# Reading a nanobody interface with SRP19, mutation by mutation

The target is the signal recognition particle 19 kDa protein (SRP19) of Archaeoglobus fulgidus: MKECVVWTVNLDSKKSRAEGRRIPRRFAVPNVKLHELVEACKELGLKFRAEEKKYPKSWWEEGGRVVVEKRGTKTKLMIELARKIAEIREQKREQKKDKKKKKK

The starting binder is a nanobody: DVQLVESGGGLVQPGGSLRLSCAASGFTLSDYDNGWFRQAPGKEREFIGAIFPGNDSLYYAVSEKGRFTISRDNSKNTLYLQMNSLRPEDTAVYYCAAVSDTSPLDIFYGRADYWGQGTLVTVSS

Co-folded model of the target and the binder:
């Protein structure tokens, strides 16, 4: 099994390529958190090992990375992960909206 | 009926190693997110890492990278924490926890359905 390393910043639309973004901004998502990357890996059935990288002095060192099984190219995997994160965020928005409507 | 019991704590010298065990009864560990936590005196409980159902994917918190290894033996329904290169700062009560999938964020915030009573690890000369 081949593995690759994907950082939260690799997928983050608020990061420049110099800061670590590795996919086109239109496919990226803002403010990617490590737990969201983990949740995406879980939903895609990928085996992973996640590591937090938190330092008080630097906001770009907050977040982390996953060592994840490589399915296809790393770029295709990163786009798939970013799409899954966006999908999960939308599902949570719709669930919150539905609960608000049923509250009445 | 549901219980988590930690063991393997004790006194160890700096640079030493310990393996903690967390034996579960009354439920199957591998159906849950399982995690290790610790709490030093006067400090907030700190998340160490987790192992997830299915393919045993792992998550490690920042402060213990490379020194700790989480594993699970499903035939013994037991979770493990291997701690190497121990330092005095690792002195704490260590807890295992199991989290149902009621929220995907629970393990990261230290919310769990089941907690052990803890095992004390002391790292001192």
């Amino acid at each position: 099994m081949k593995e690759c390393v994907v950082w939260t910043v690799n997928l983050d639309s608020k990061k420049s390529r110099a800061e670590g973004r590795r996919i086109p901004r239109r496919f990226a998502v803002p403010n990617v958190k490590l737990h969201e990357l983990v949740e995406a890996c879980k939903e895609l059935g990928l085996k992973f090992r996640a590591e937090e990288k938190k330092y008080p002095k630097s906001w770009w060192e907050e977040g982390g990375r996953v060592v994840v099984e490589k399915r296809g190219t790393k770029t295709k995997l990163m786009i798939e992960l970013a799409r899954k994160i966006a999908e999960i965020r939308e599902q949570k928005r719709e669930q919150k909206k539905d609960k608000k409507k049923k509250k009445k | 009926d549901v219980q988590l019991v930690e063991s393997g704590g004790g006194l160890v010298q700096p640079g030493g190693s310990l393996r903690l065990s967390c034996a579960a009864s009354g439920f199957t560990l591998s159906d849950y997110d399982n995690g290790w936590f610790r709490q030093a005196p006067g400090k907030e409980r700190e998340f160490i890492g987790a192992i997830f159902p299915g393919n045993d994917s792992l998550y490690y918190a920042v402060s213990e990278k490379g020194r700790f290894t989480i594993s699970r033996d499903n035939s013994k329904n037991t979770l493990y924490l291997q701690m190497n290169s121990l330092r005095p700062e690792d002195t704490a009560v260590y807890y295992c926890a199991a989290v149902s999938d009621t929220s995907p964020l629970d393990i990261f915030y230290g919310r769990a359905d089941y907690w052990g009573q803890g095992t004390l690890v002391t790292v001192s000369s």

The target site combines a helix (Leu34, His35, Val38, Glu39, Lys42), a loop (Gly45 to Lys47) and a strand (Phe48 to Glu52). The nanobody's CDR2 pairs with the strand, while CDR3 rests on the helix. Numbering is sequential along each chain, not by an antibody scheme. All structures and binding changes here come from computation, not from the lab.

## Leu105→Asp/Phe108→Glu

What happens when two hydrophobic CDR3 residues become acids? The result is a large predicted loss. Originally both lie against target His35, and Phe108 also covers target Val38; afterwards the binder cannot be placed reliably. Carboxylates probably make poor cover for this patch of helix.

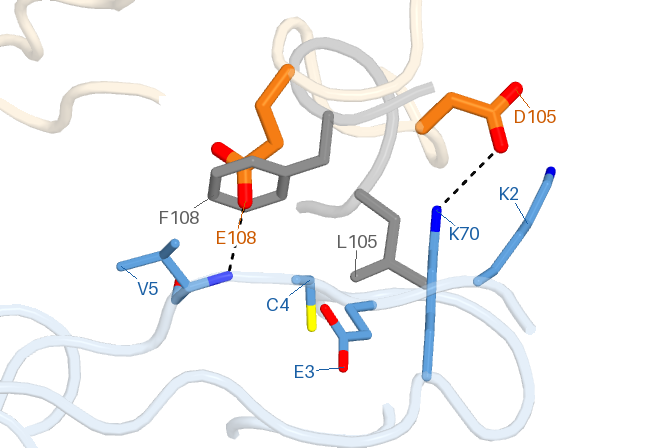
Leu105→Asp/Phe108→Glu, with the old binder laid onto the new pose near target Lys2 to Val5 and Lys70; old side chains are gray, new ones orange and target residues blue. In every panel, a dashed line is a polar contact in that particular model; the discussion ignores those that don't recur across predictions.

## Phe52→Lys/Tyr59→Phe

How does CDR2 fare with an added charge and one hydroxyl fewer? It underperforms the start by far in silico, and its placement becomes uncertain. In the start, binder Phe52 meets target Val38, Lys42 and Phe48, while Tyr59 touches target Leu34, Val38, Ala50 and Glu52, hydrogen bonding to the last. The new lysine may repel Lys42, and phenylalanine cannot make that bond, so either could be responsible.

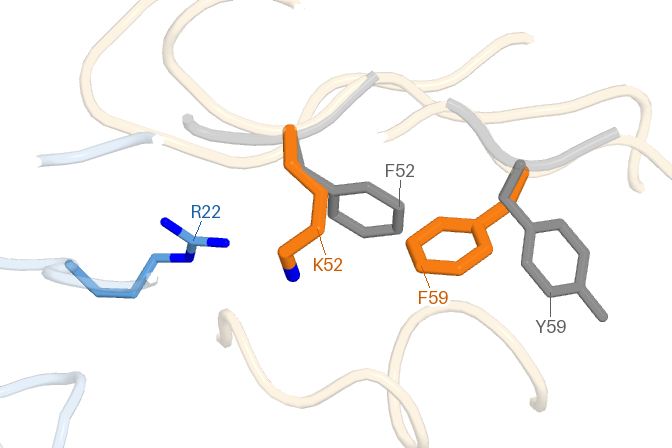
Phe52→Lys/Tyr59→Phe, with the old binder laid onto the new pose near target Arg22.

## Ser57→Ala/Tyr59→Phe

What if only two hydroxyls go? The predicted loss against the start is again large. Binder Ser57 normally hydrogen bonds to the backbone of target Phe48, and this design has no dependable pose. At least one hydroxyl seems to help anchor CDR2.

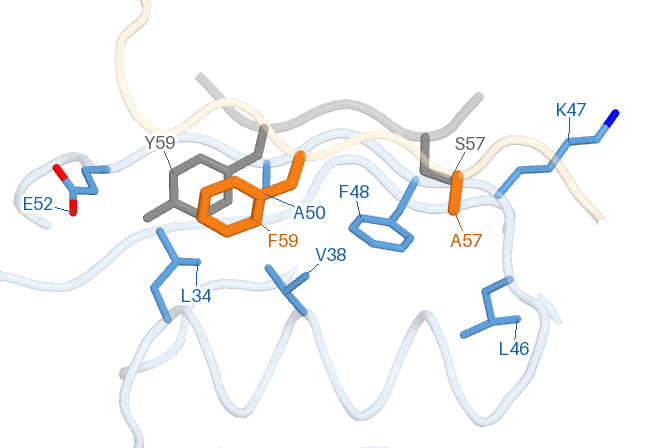
Ser57→Ala/Tyr59→Phe beside target Leu34, Val38, Phe48, Ala50 and Glu52.

## Asn55→Glu/Tyr59→Leu

Do an acid and an aliphatic side chain suit CDR2? They fall far below the start in silico. Binder Asn55 ordinarily bonds to the backbone of target Leu46 and leans on Lys47; the variant leaves no trustworthy contacts to inspect. Glutamate lacks the amide's hydrogen bond donor, and leucine lacks tyrosine's reach, both plausible costs.

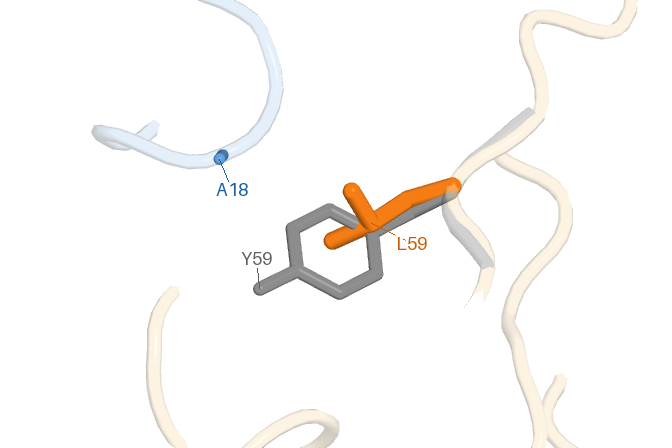
Tyr59→Leu, with the old binder laid onto the new pose near target Ala18.

## Tyr59→Val

What does changing binder position 59 alone do? It brings a large predicted loss, so the start remains the best design so far. No convincing pose emerges, probably because valine is too short to bridge the target's helix and strand and cannot bond to Glu52.

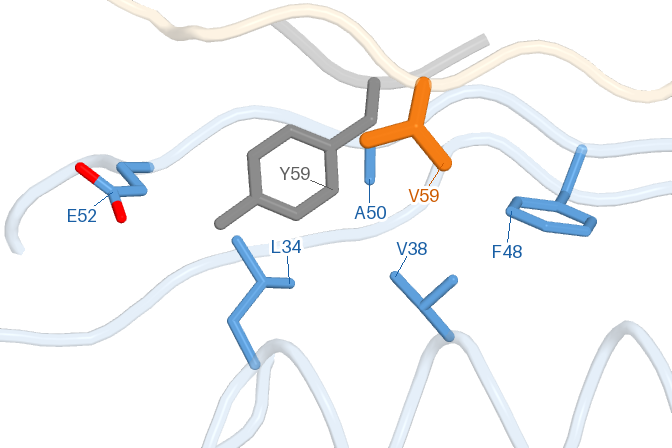
Tyr59→Val among target Leu34, Val38, Phe48, Ala50 and Glu52.

## Thr102→Gly/Pro104→Val

How about glycine and valine in CDR3? This design outperforms the start in silico, and both mutations are carried forward. Where Pro104 touches only target Glu39, Val104 also reaches His35 and Val38, and its backbone hydrogen bonds to Glu39. Replacing proline frees a backbone NH, which may explain the gain, although position 102, with no steady contact before or after, could contribute. Elsewhere, binder Asn55 gains a backbone bond to target Lys47, and Phe108 leaves target Val38.

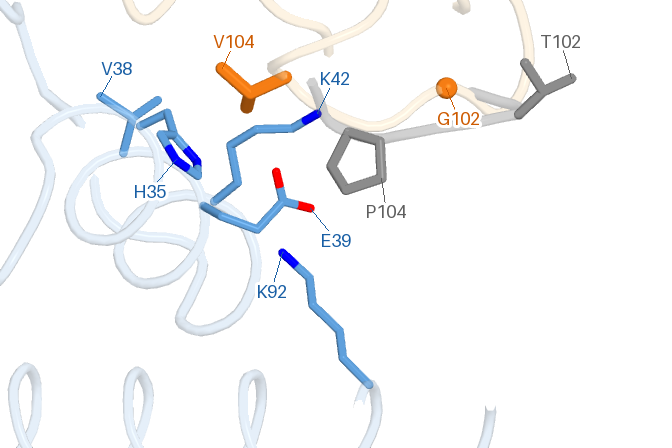
Thr102→Gly/Pro104→Val with target His35, Val38, Glu39 and Lys42.

## Asp56→Glu/Leu58→Ile

Do two conservative CDR2 swaps matter? They give a predicted loss against the best design so far. Binder position 56 gives up a marginal touch on target Lys47. Ile58 keeps the backbone bonds to target Phe48 and Ala50 but loses leucine's contact with Arg49, and binder Tyr60 loses its Arg49 contact and backbone bond to Glu52. Despite new bonds to the target loop, the strand pairing appears to fray.

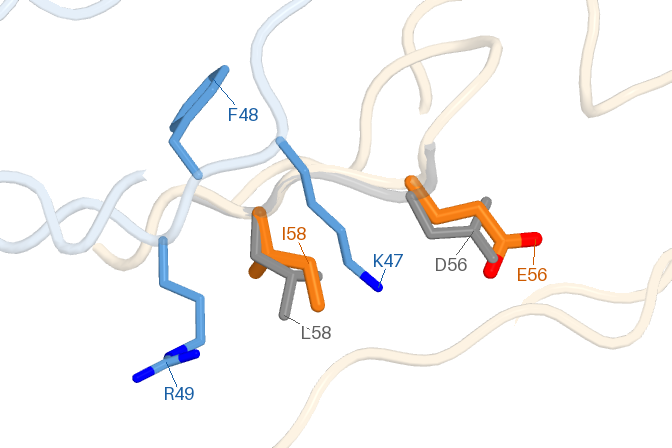
Asp56→Glu/Leu58→Ile beside target Lys47, Phe48 and Arg49.

## Tyr109→Asn/Ala112→Met

What about two mutations later in CDR3? They yield a predicted gain, and both are kept. Neither position contacts the target steadily, before or after, so direct contacts do not explain it. The loop may settle differently: binder Gly102 now bonds to target Lys42, and Ser57 to the target Leu46 backbone, while Tyr59 packs less against Glu52.

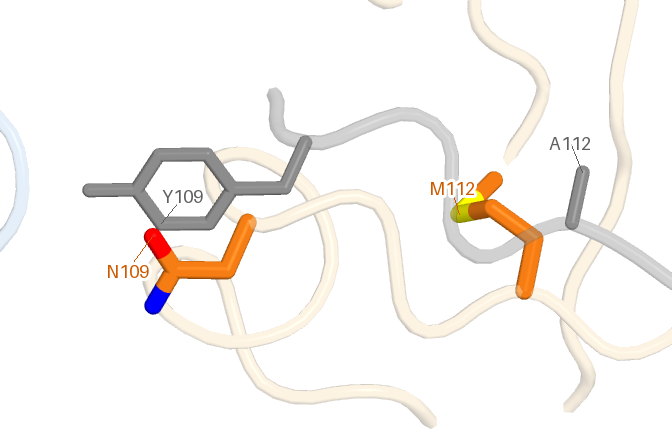
Tyr109→Asn/Ala112→Met, with no target residue close enough to draw.

## Phe108→Leu

Does binder position 108 need its ring? Leucine outperforms the best design so far in silico and is retained. By now Phe108 only grazes target Glu52, whereas Leu108 sits against His35. Binder Tyr59 regains its packing on Glu52, though Gly102 loses its bond to Lys42. The smaller hydrophobic side chain probably fits the helix better.

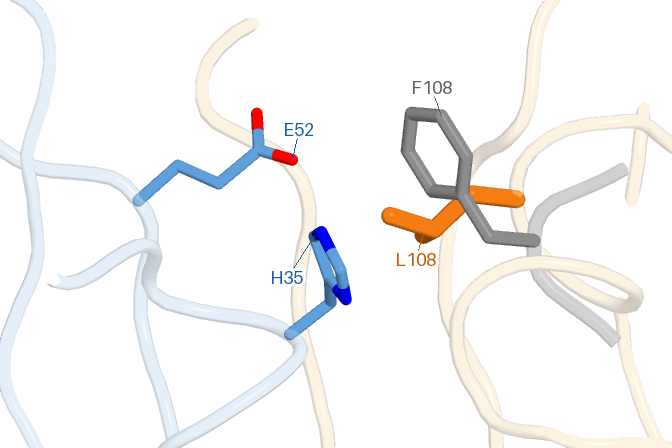
Phe108→Leu with target His35 and Glu52.

## Tyr59→Leu/Leu108→Ile

How does leucine at 59 fare alongside isoleucine at 108? The pair is a large predicted loss. Binder Leu59 keeps target Val38 and Ala50 but loses Leu34 and Glu52, touching the target's Trp59 instead. Ile108 moves from target His35 to Trp60. These new partners suggest a shifted binder, consistent with tyrosine acting as an anchor.

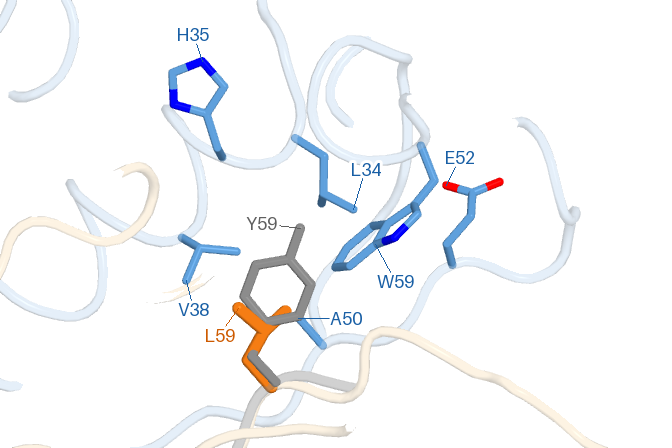
Binder Tyr59→Leu among target Leu34, Val38, Ala50, Glu52 and Trp59.

## Ser57→Gly/Leu58→Phe

What if one CDR2 residue shrinks while its neighbour grows? The design underperforms the best so far in silico. Phe58 preserves leucine's contacts, but Gly57 loses serine's bond to target Phe48. Binder Asn55 also releases target Leu46 and Lys47, while Asp56 takes up contacts with Lys47 and Phe48. The missing hydroxyl may let this turn rearrange, though its effect is not isolated.

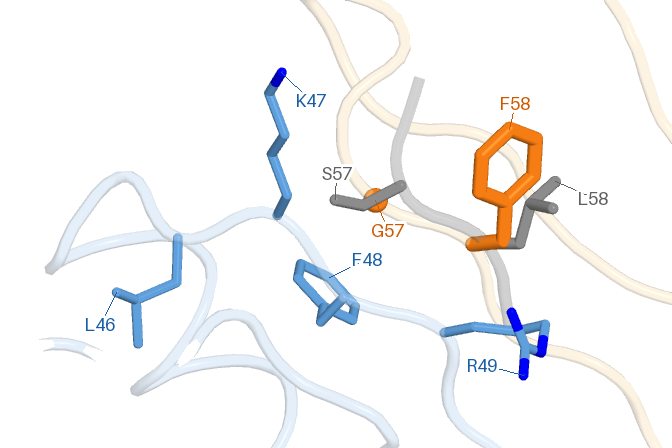
Ser57→Gly/Leu58→Phe along target Leu46 to Arg49.

## Asp33→His/Leu58→Trp

Is there a place for rings at binder positions 33 and 58? Together they produce a large predicted loss. In CDR1, Asp33 forms a salt bridge with target Lys42, which His33 replaces with a hydrogen bond and packing. Trp58 keeps the strand contacts, but binder Tyr60 loses target Arg49 and Phe52 loses Val38. Lost charge pairing, added bulk or both could be the cause.

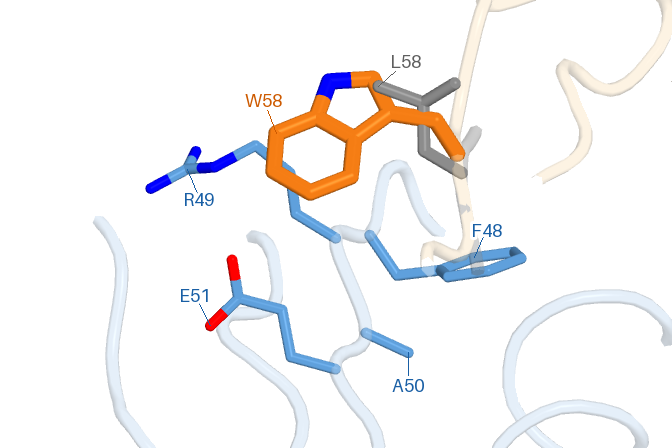
Leu58→Trp along target Phe48 to Glu51.

## Phe52→Gly

What follows from removing the side chain at binder position 52? The design heavily underperforms in silico and finds no reliable pose. Glycine presumably leaves a cavity where the ring joined target Val38, Lys42 and Phe48.

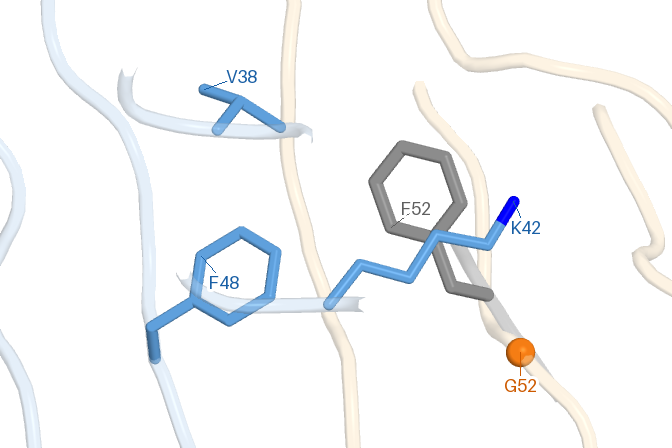
Phe52→Gly facing target Val38, Lys42 and Phe48.

## Asp33→Gln/Phe52→Glu

Can the binder's negative charge move from 33 to 52? The move brings a large predicted loss. Glu52 of the binder takes over the salt bridge to target Lys42, which Gln33 hardly reaches, but the ring's contacts with Val38 and Phe48 disappear. Binder Tyr59 also loses target Leu34 and its bond to target Glu52. A salt bridge apparently cannot replace nonpolar packing here.

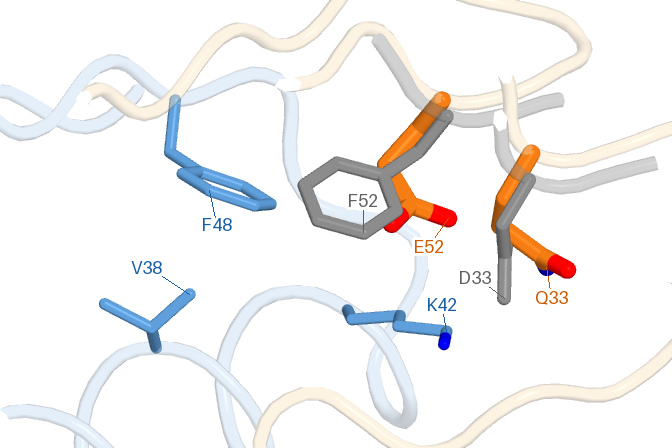
Asp33→Gln/Phe52→Glu near target Val38, Lys42 and Phe48.

## Leu105→Arg/Leu108→His

How do arginine and histidine compare with the two CDR3 leucines? They underperform in silico. Arg105 still touches target His35 but approaches the like-charged Lys92. His108 leaves His35 to bond with target Glu52, which binder Val62 no longer contacts. Repulsion and reduced nonpolar cover may outweigh the new contacts, including a salt bridge from binder Glu46 to target Lys54.

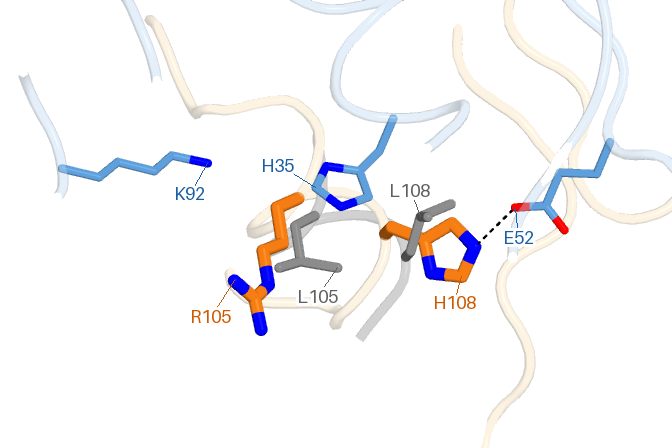
Leu105→Arg/Leu108→His with target His35, Glu52 and Lys92.

## Thr102→Gly/Pro104→Val/Phe108→Leu/Tyr109→Asn/Ala112→Met

The best design overall carries these five CDR3 mutations and far outperforms the start in silico, with a confidently predicted interface: DVQLVESGGGLVQPGGSLRLSCAASGFTLSDYDNGWFRQAPGKEREFIGAIFPGNDSLYYAVSEKGRFTISRDNSKNTLYLQMNSLRPEDTAVYYCAAVSDGSVLDILNGRMDYWGQGTLVTVSS

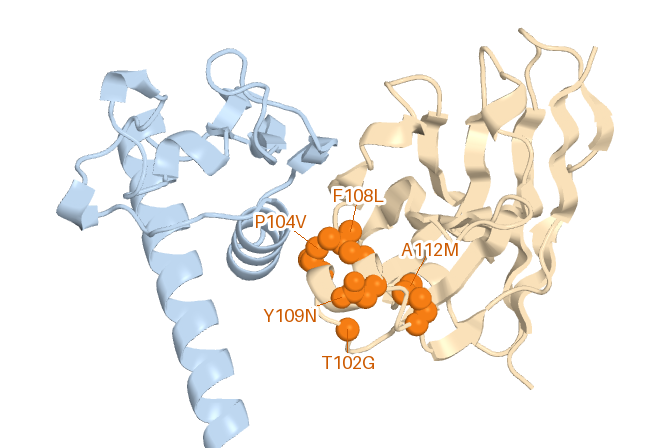
The final complex, with the target pale blue, the binder pale orange and side chains that differ from the start as orange spheres.

What, then, does this target want from a binder? The predictions favor backbone pairing of binder Leu58 and Tyr60 with the target strand, with Phe52 and Tyr59 spanning strand and helix, and the tyrosine bonding to target Glu52. Around that core, they favor small hydrogen bond donors at binder 55 and 57, an acid at 33 facing target Lys42, and aliphatic residues at 104, 105 and 108 around target His35.

They disfavor shrinking either core aromatic, the clearest warning because single mutations show it. Paired mutations also argue against removing the CDR2 hydroxyls, replacing Leu58, or putting charged and polar side chains at binder 105 and 108.